# Mutating a minibinder against protein-L-isoaspartate O-methyltransferase

This site on protein-L-isoaspartate O-methyltransferase poses a mixed chemical problem. A strand offers backbone groups that need hydrogen-bond partners, while the surrounding helices and loops set hydrophobic side chains among charged ones. The starting design, a 68-residue minibinder, met this surface with a strand and two helices.

Target sequence: MAWRSHGVNNADMVRNLRANGIIKSDAVANAMMAVDRKNYCPYAPYHDSPQSIGYSATISAPHMHAHALERLKNQLTPGEKALDVGSGSGYLTACMAVMLGESGRVVGIEHIPELVNLATKNIKNDNSNLLTERIKLIVGDGRQGYPSEAPFNAIHVGAAAPNLPQTTDSSTDEIYRQMVHHTLSP

Starting binder sequence: MKEIKVDFQFGPAPTKEERLEEMKDGLEIAREILKEQLKKSKSPEIKEQAKKLIKDVEKLISKVEKLL

Backbone model:
């Protein structure tokens, strides 16, 4: 029996995100189709909610991943390079690698070594070919980036969970909107 | 040539102060990455993009600091 009506498998999850207007482009749809979320999220993988992945960390909700990929889609094009700070489970890192294609590359940085090991295992279970030349996962300080492979056209700086309910003051919310909707792009 | 873009996502923060600290931490990370890209790039266009993004990030850091 399906856990939820809209998330019985990866294709159903992607179809629902697209039907709801959250996935807007073929590139994002194709990436999220190619990366099977159950390899990164052991409990209720196709629910549109954040979930625990251990080590005091969470995987973001599918709609949050879709929004990030849509915001970065013009940088996540074949052959380009991305930096994913806070790579966590490896899910978004893998989606980025799919969008960047065989000649692209994403570097994922995580300061918790156990999460790097987890992400490596998750990607191996899902598609080990990504780990040969398309994804590099490192334990490191995100502030240092990865200079030997700079520049990166797409830079994602992440934490695990979706927006809190609106209980903060309007000044905090305005700054957050500027960070998310304001192009930190030229 | 592709434009540089920085994207942010934050986890739950139960207090205003915790949310502002996460925003500041993320902005500082982005600033340092952009400074390194400015230093390493040979492209005048990428250098100019990085300079503009650094200015934008620094303005946002200042706004967050005023609320802390």

All structures and binding outcomes here were computed, not measured. Each trial added mutations to the working design, meaning the best binder so far, and was compared with it.

## Trial 1: E3Q/Q49M

All told, the E3Q/Q49M variant was predicted to bind more weakly. The binder's loop residue Glu3 had made a backbone hydrogen bond to target Gln75 and, like Gln49 in helix 2, had rested against target Pro186. The new Gln3 only grazed the target and Met49 found no lasting partner, so either loss could have mattered. The pair was discarded.

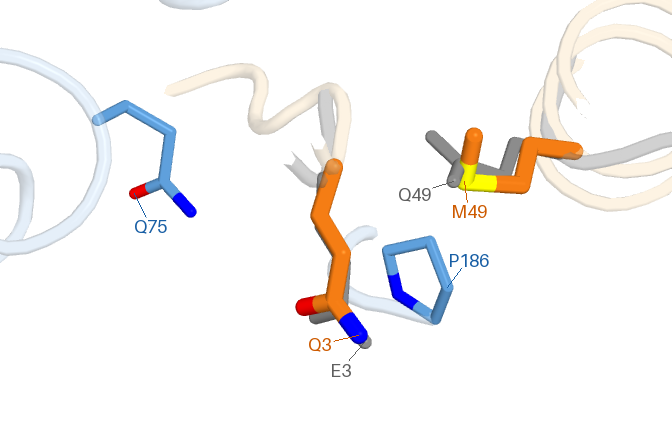
E3Q/Q49M beside target Gln75 and Pro186, with old side chains in gray, new ones in orange and target residues in blue. Each close-up shows one of several predicted models, with close polar atoms joined by dashes; the text goes by what most predictions agree on, which may be fewer bonds.

## Trial 2: L20T/Q37E

L20T/Q37E came out behind the working design in the prediction and was dropped. In binder helix 1, shortening Leu20 to threonine nearly removed its contact with target Thr172. Binder Glu37 kept the glutamine's hydrogen bond to the backbone of target Phe152, but placed a charge against that residue and target Pro151. Lost packing or a poorly solvated carboxylate may have been responsible.

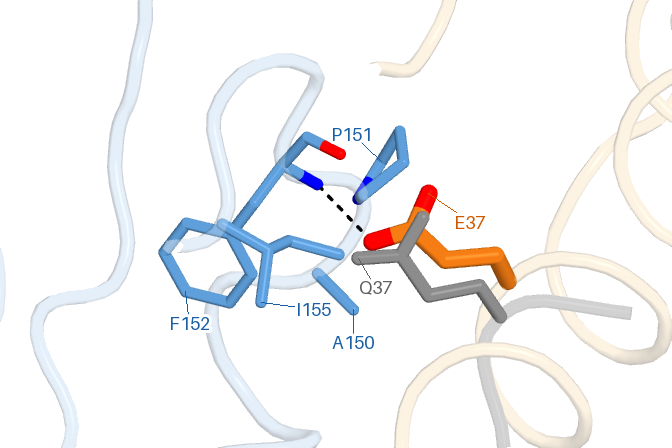
Q37E near target Ala150, Pro151, Phe152 and Ile155.

## Trial 3: K5Q/D7A

With K5Q/D7A swapped in, predicted binding ended up much like that of the working design, which was retained. On the binder strand, Ala7 traded the aspartate's salt bridge with target Arg71 for packing against target Ala68, Arg71 and Leu72. Binder Gln5 lost the lysine's hydrogen bond to the target Arg71 backbone. Both positions kept their backbone pairing with the target, suggesting that these polar side-chain contacts were replaceable.

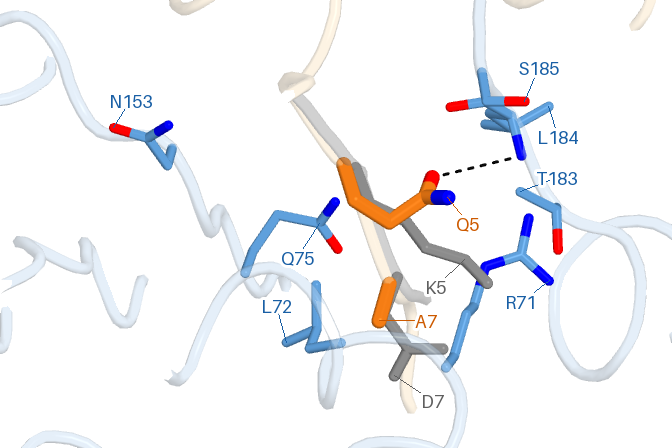
K5Q/D7A near target Arg71, Leu72, Gln75 and Asn153.

## Trial 4: K2D/E36L

When introduced, K2D/E36L had no clear effect on predicted binding and was not kept. Replacing the binder's loop residue Lys2 with aspartate put a like charge near target Glu80. In helix 1, Leu36 preserved the glutamate's contact with target Pro147 and also reached Ala150. Repulsion and added packing may have cancelled, or both may have been minor.

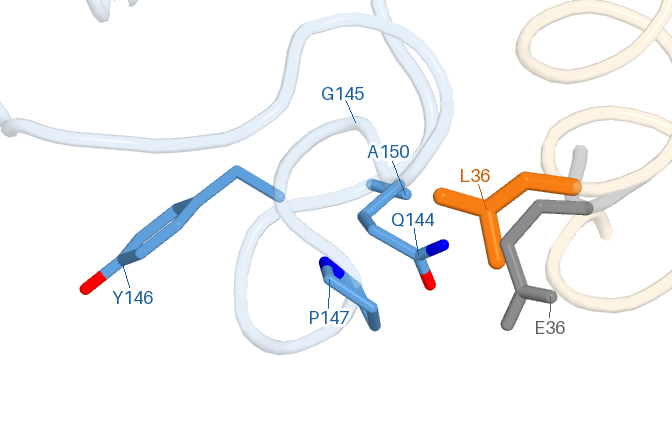
E36L beside target Tyr146, Pro147 and Ala150.

## Trial 5: F10N/R19W

Given F10N/R19W, predicted binding dropped sharply, and the pair was rejected. Binder Phe10, just past the strand, had lain against target Tyr176 and Met179, while Arg19 in helix 1 had touched target Thr172. The variant could not be placed reliably, leaving its contacts unknown. Losing an aromatic ring and crowding the interface with tryptophan were both plausible causes.

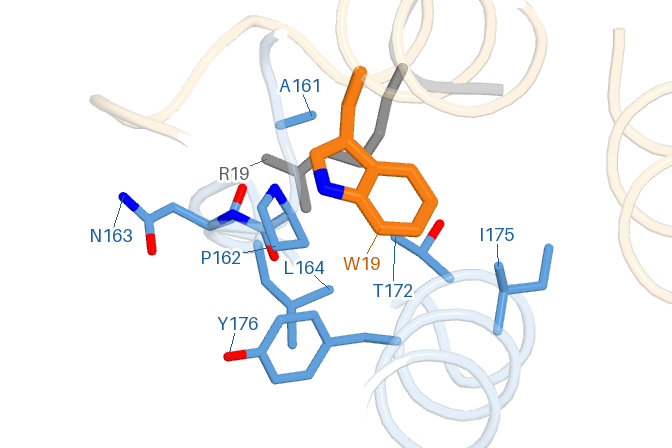
R19W near target Leu164, Thr172, Ile175 and Tyr176.

## Trial 6: F8Y/L34M

Overall, the F8Y/L34M variant bound more weakly in the model and was set aside. Phe8 on the binder strand had nestled among target Val157, Met179 and Leu184. Tyrosine lost the leucine contact, perhaps because its hydroxyl suited this nonpolar patch poorly. In helix 1, Met34 engaged target Ile155 more than leucine had, but its effect could not be separated.

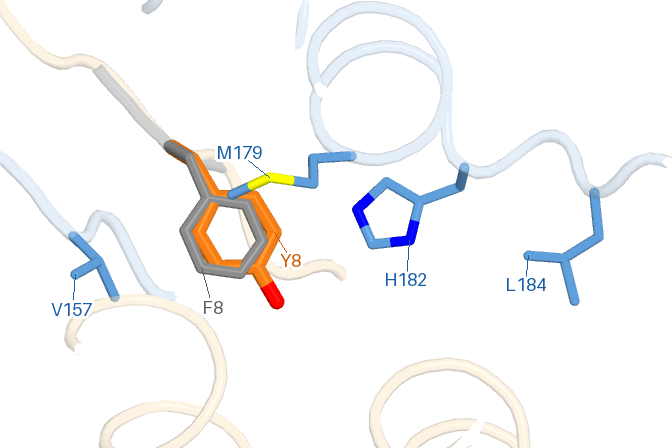
F8Y among target Val157, Met179, His182 and Leu184.

## Trial 7: G26Y/L53M

The prediction placed G26Y/L53M behind the working design, which stayed unchanged. Gly26 in binder helix 1 had only brushed target Val157. Tyrosine packed against target Val157 and Gly158 and hydrogen-bonded to the Ala159 backbone. In helix 2, however, Met53 held only target Leu184, where leucine had also covered Ser185 and Pro186. That loss, or strain from the bulky tyrosine, may have outweighed the new contacts.

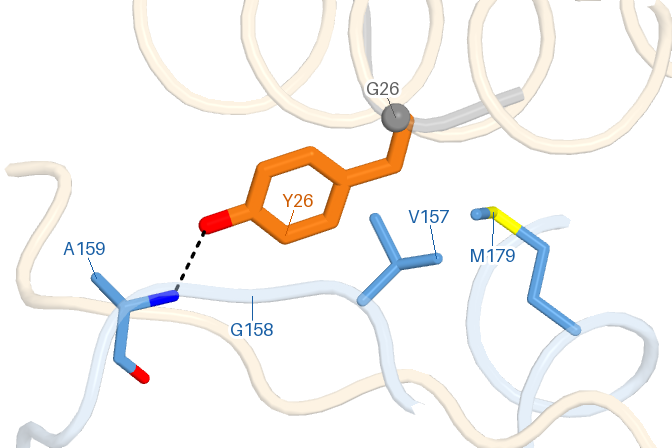
G26Y beside target Val157, Gly158, Ala159 and Met179.

## Trial 8: K2R/K5P

Swapping in K2R/K5P gave a far weaker predicted binder, which was discarded. Binder Lys2 had touched target Glu80 and Asn153, and the backbone of binder Lys5 had paired with target Asn153 and Ile155. No dependable bound structure emerged. Proline lacks an amide hydrogen and distorts strands, making it the likelier cause, although it was not tested alone.

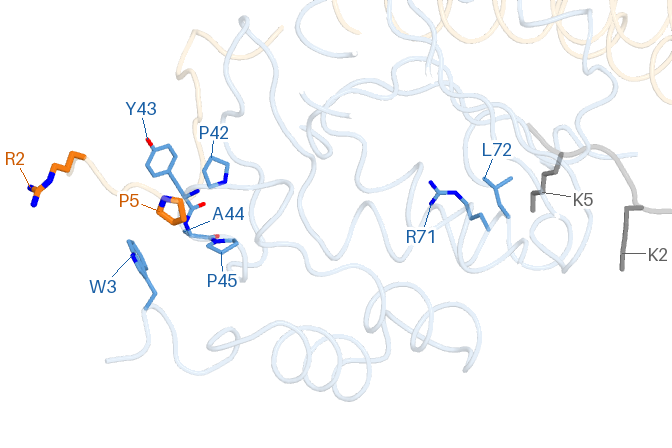
K2R/K5P superimposed on the earlier design's pose, with target residues including Tyr43, Arg71 and Leu72.

## Trial 9: K16R/Q37E

Once introduced, K16R/Q37E severely impaired predicted binding and was not adopted. In binder helix 1, Arg16 kept the lysine's salt bridge with target Asp169 but lost its packing there. Binder Glu37 retained the hydrogen bond to target Phe152 while lying against Pro151, Phe152 and Ile155. Charge burial was again a suspect, but these modest contact changes did not explain so large a decline.

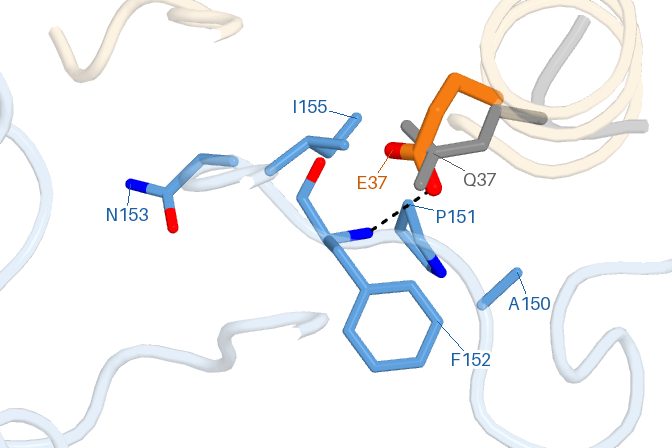
Q37E among target Pro151, Phe152, Asn153 and Ile155.

## Trial 10: P14K/G26H

With P14K/G26H, predicted binding rose, and this variant became the working design. Binder loop position 14 had no persistent target contact as either proline or lysine. In helix 1, His26 settled against target Val157, which glycine had scarcely reached, although the binder's Gln9 lost its backbone bond to target Ala159. Histidine may have filled the gap more comfortably than tyrosine, but each came with a different second mutation, and Lys14 could have acted indirectly.

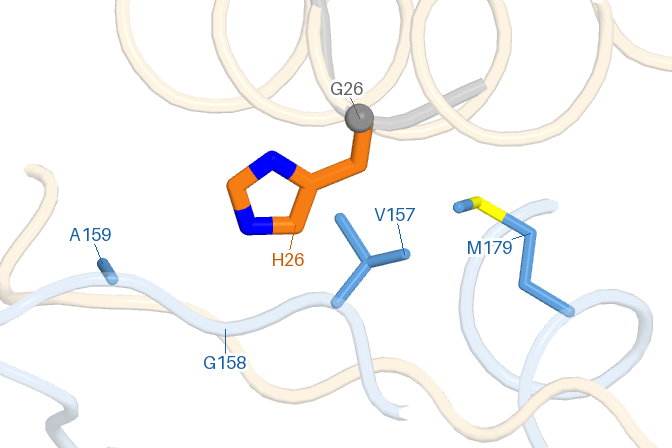
G26H beside target Val157, Gly158, Ala159 and Met179.

## Trial 11: D7V/Q37N

All told, the D7V/Q37N variant was predicted to bind more strongly, and both mutations were carried forward. On the binder strand, Val7 gave up the salt bridge with target Arg71, packed against target Arg71, Leu72 and His156, and preserved the backbone pairing. Valine favors strands and offers more nonpolar surface than alanine, which may have helped. Binder Asn37 kept the glutamine's contacts with target Pro151 and Phe152 without adding charge. Neither mutation could be credited alone.

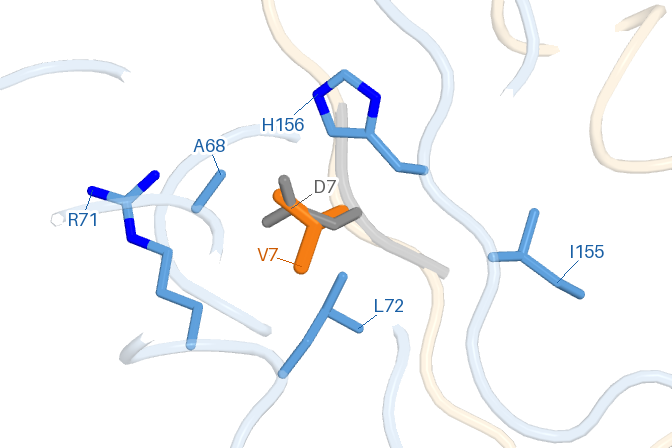
D7V among target Ala68, Arg71, Leu72, Ile155 and His156.

## Trial 12: F10E/G11V

F10E/G11V was predicted to fall behind the working design and was rejected. In the binder loop, Phe10 had covered target Tyr176, Met179 and Val180, whereas glutamate left that patch for target Met64. Binder Val11 made a backbone hydrogen bond to target Tyr176, where glycine had only skimmed the target. Uncovering the hydrophobic patch probably cost more than this bond returned.

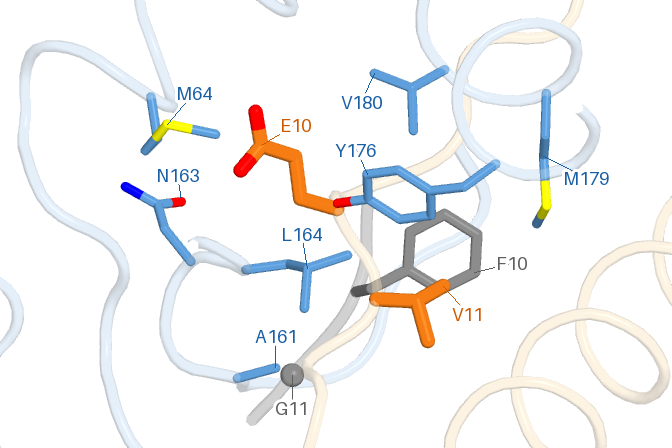
F10E/G11V near target Met64, Tyr176, Met179 and Val180.

## Trial 13: Q9E/E18D

With Q9E/E18D swapped in, the binder ended up about level in predicted affinity, so the working design stood. On the binder strand, Glu9 kept the glutamine's hydrogen bond to target His156 and exchanged the bond to the target Met64 backbone for one to target Ser60, apparently an even trade. Position 18 in helix 1 made no sustained target contact before or after.

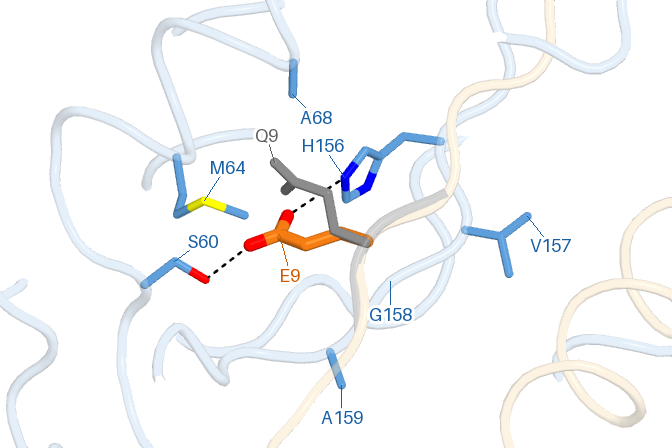
Q9E near target Ser60, Met64, His156 and Val157.

## Trial 14: F8V/Q9I

Introducing F8V/Q9I greatly impaired modelled binding, and the pair was dropped. On the binder strand, Val8 still touched target Val157 and Met179 but, unlike phenylalanine, fell short of Leu184. Binder Ile9 kept its backbone pairing but could not make the glutamine's side-chain hydrogen bonds to target Met64 and His156. Strand-favoring residues seemingly could not substitute for the lost reach and polarity.

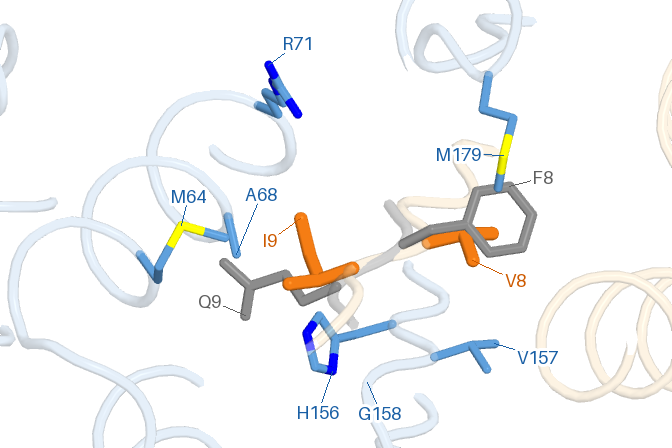
F8V/Q9I near target Met64, His156, Val157 and Met179.

## Trial 15: I33T/K40N

Given I33T/K40N, predicted binding stayed roughly level, and the pair was not kept. In binder helix 1, Thr33 touched target Leu83 and Ile155 as isoleucine had. Binder Asn40 preserved the lysine's hydrogen bond to the target Pro147 backbone and added one to the Ala150 backbone, with no evident net benefit.

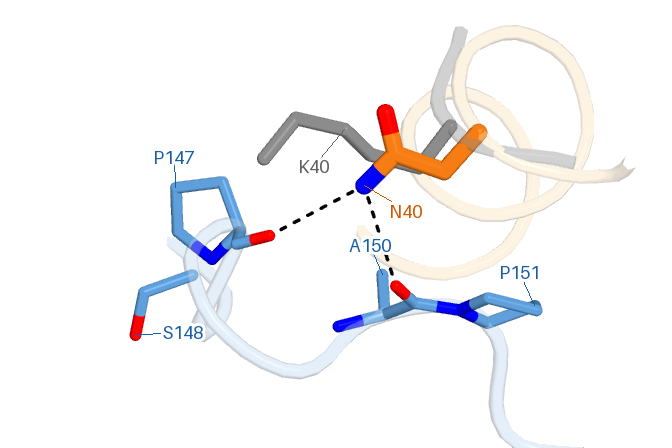
K40N beside target Pro147, Ser148, Ala150 and Pro151.

## The resulting design

The best design came from trial 11 and carried D7V/P14K/G26H/Q37N. It was predicted to bind far better than the starting design.

Final binder sequence: MKEIKVVFQFGPAKTKEERLEEMKDHLEIAREILKENLKKSKSPEIKEQAKKLIKDVEKLISKVEKLL

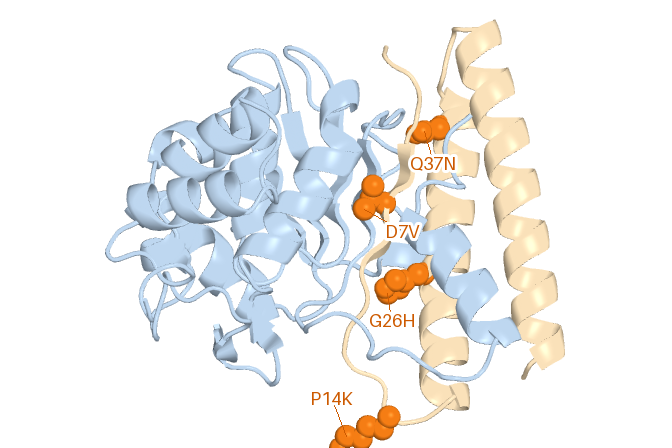
The final complex, with the target in pale blue, the binder in pale orange and the D7V/P14K/G26H/Q37N side chains as orange spheres.

## What this target wants from a binder

Because mutations came in pairs, preferences at single positions remained inferences. The predictions favored a binder strand whose backbone at positions 5, 7 and 9 paired with target Asn153, Ile155 and Val157. They favored valine at binder position 7, a side chain at 9 able to hydrogen-bond to target His156, and phenylalanines at 8 and 10 covering the hydrophobic surface around target Met179.

In the binder helices, the favored combination had histidine at 26 against target Val157, a neutral amide at 37 beside target Phe152, and leucines at 20 and 53. The salt bridge to target Arg71 appeared dispensable, and extra contacts did not guarantee a gain. The predictions argued against proline in the binder strand, a smaller or hydroxyl-bearing residue at 8, a polar replacement at 10 and a negative charge at 37.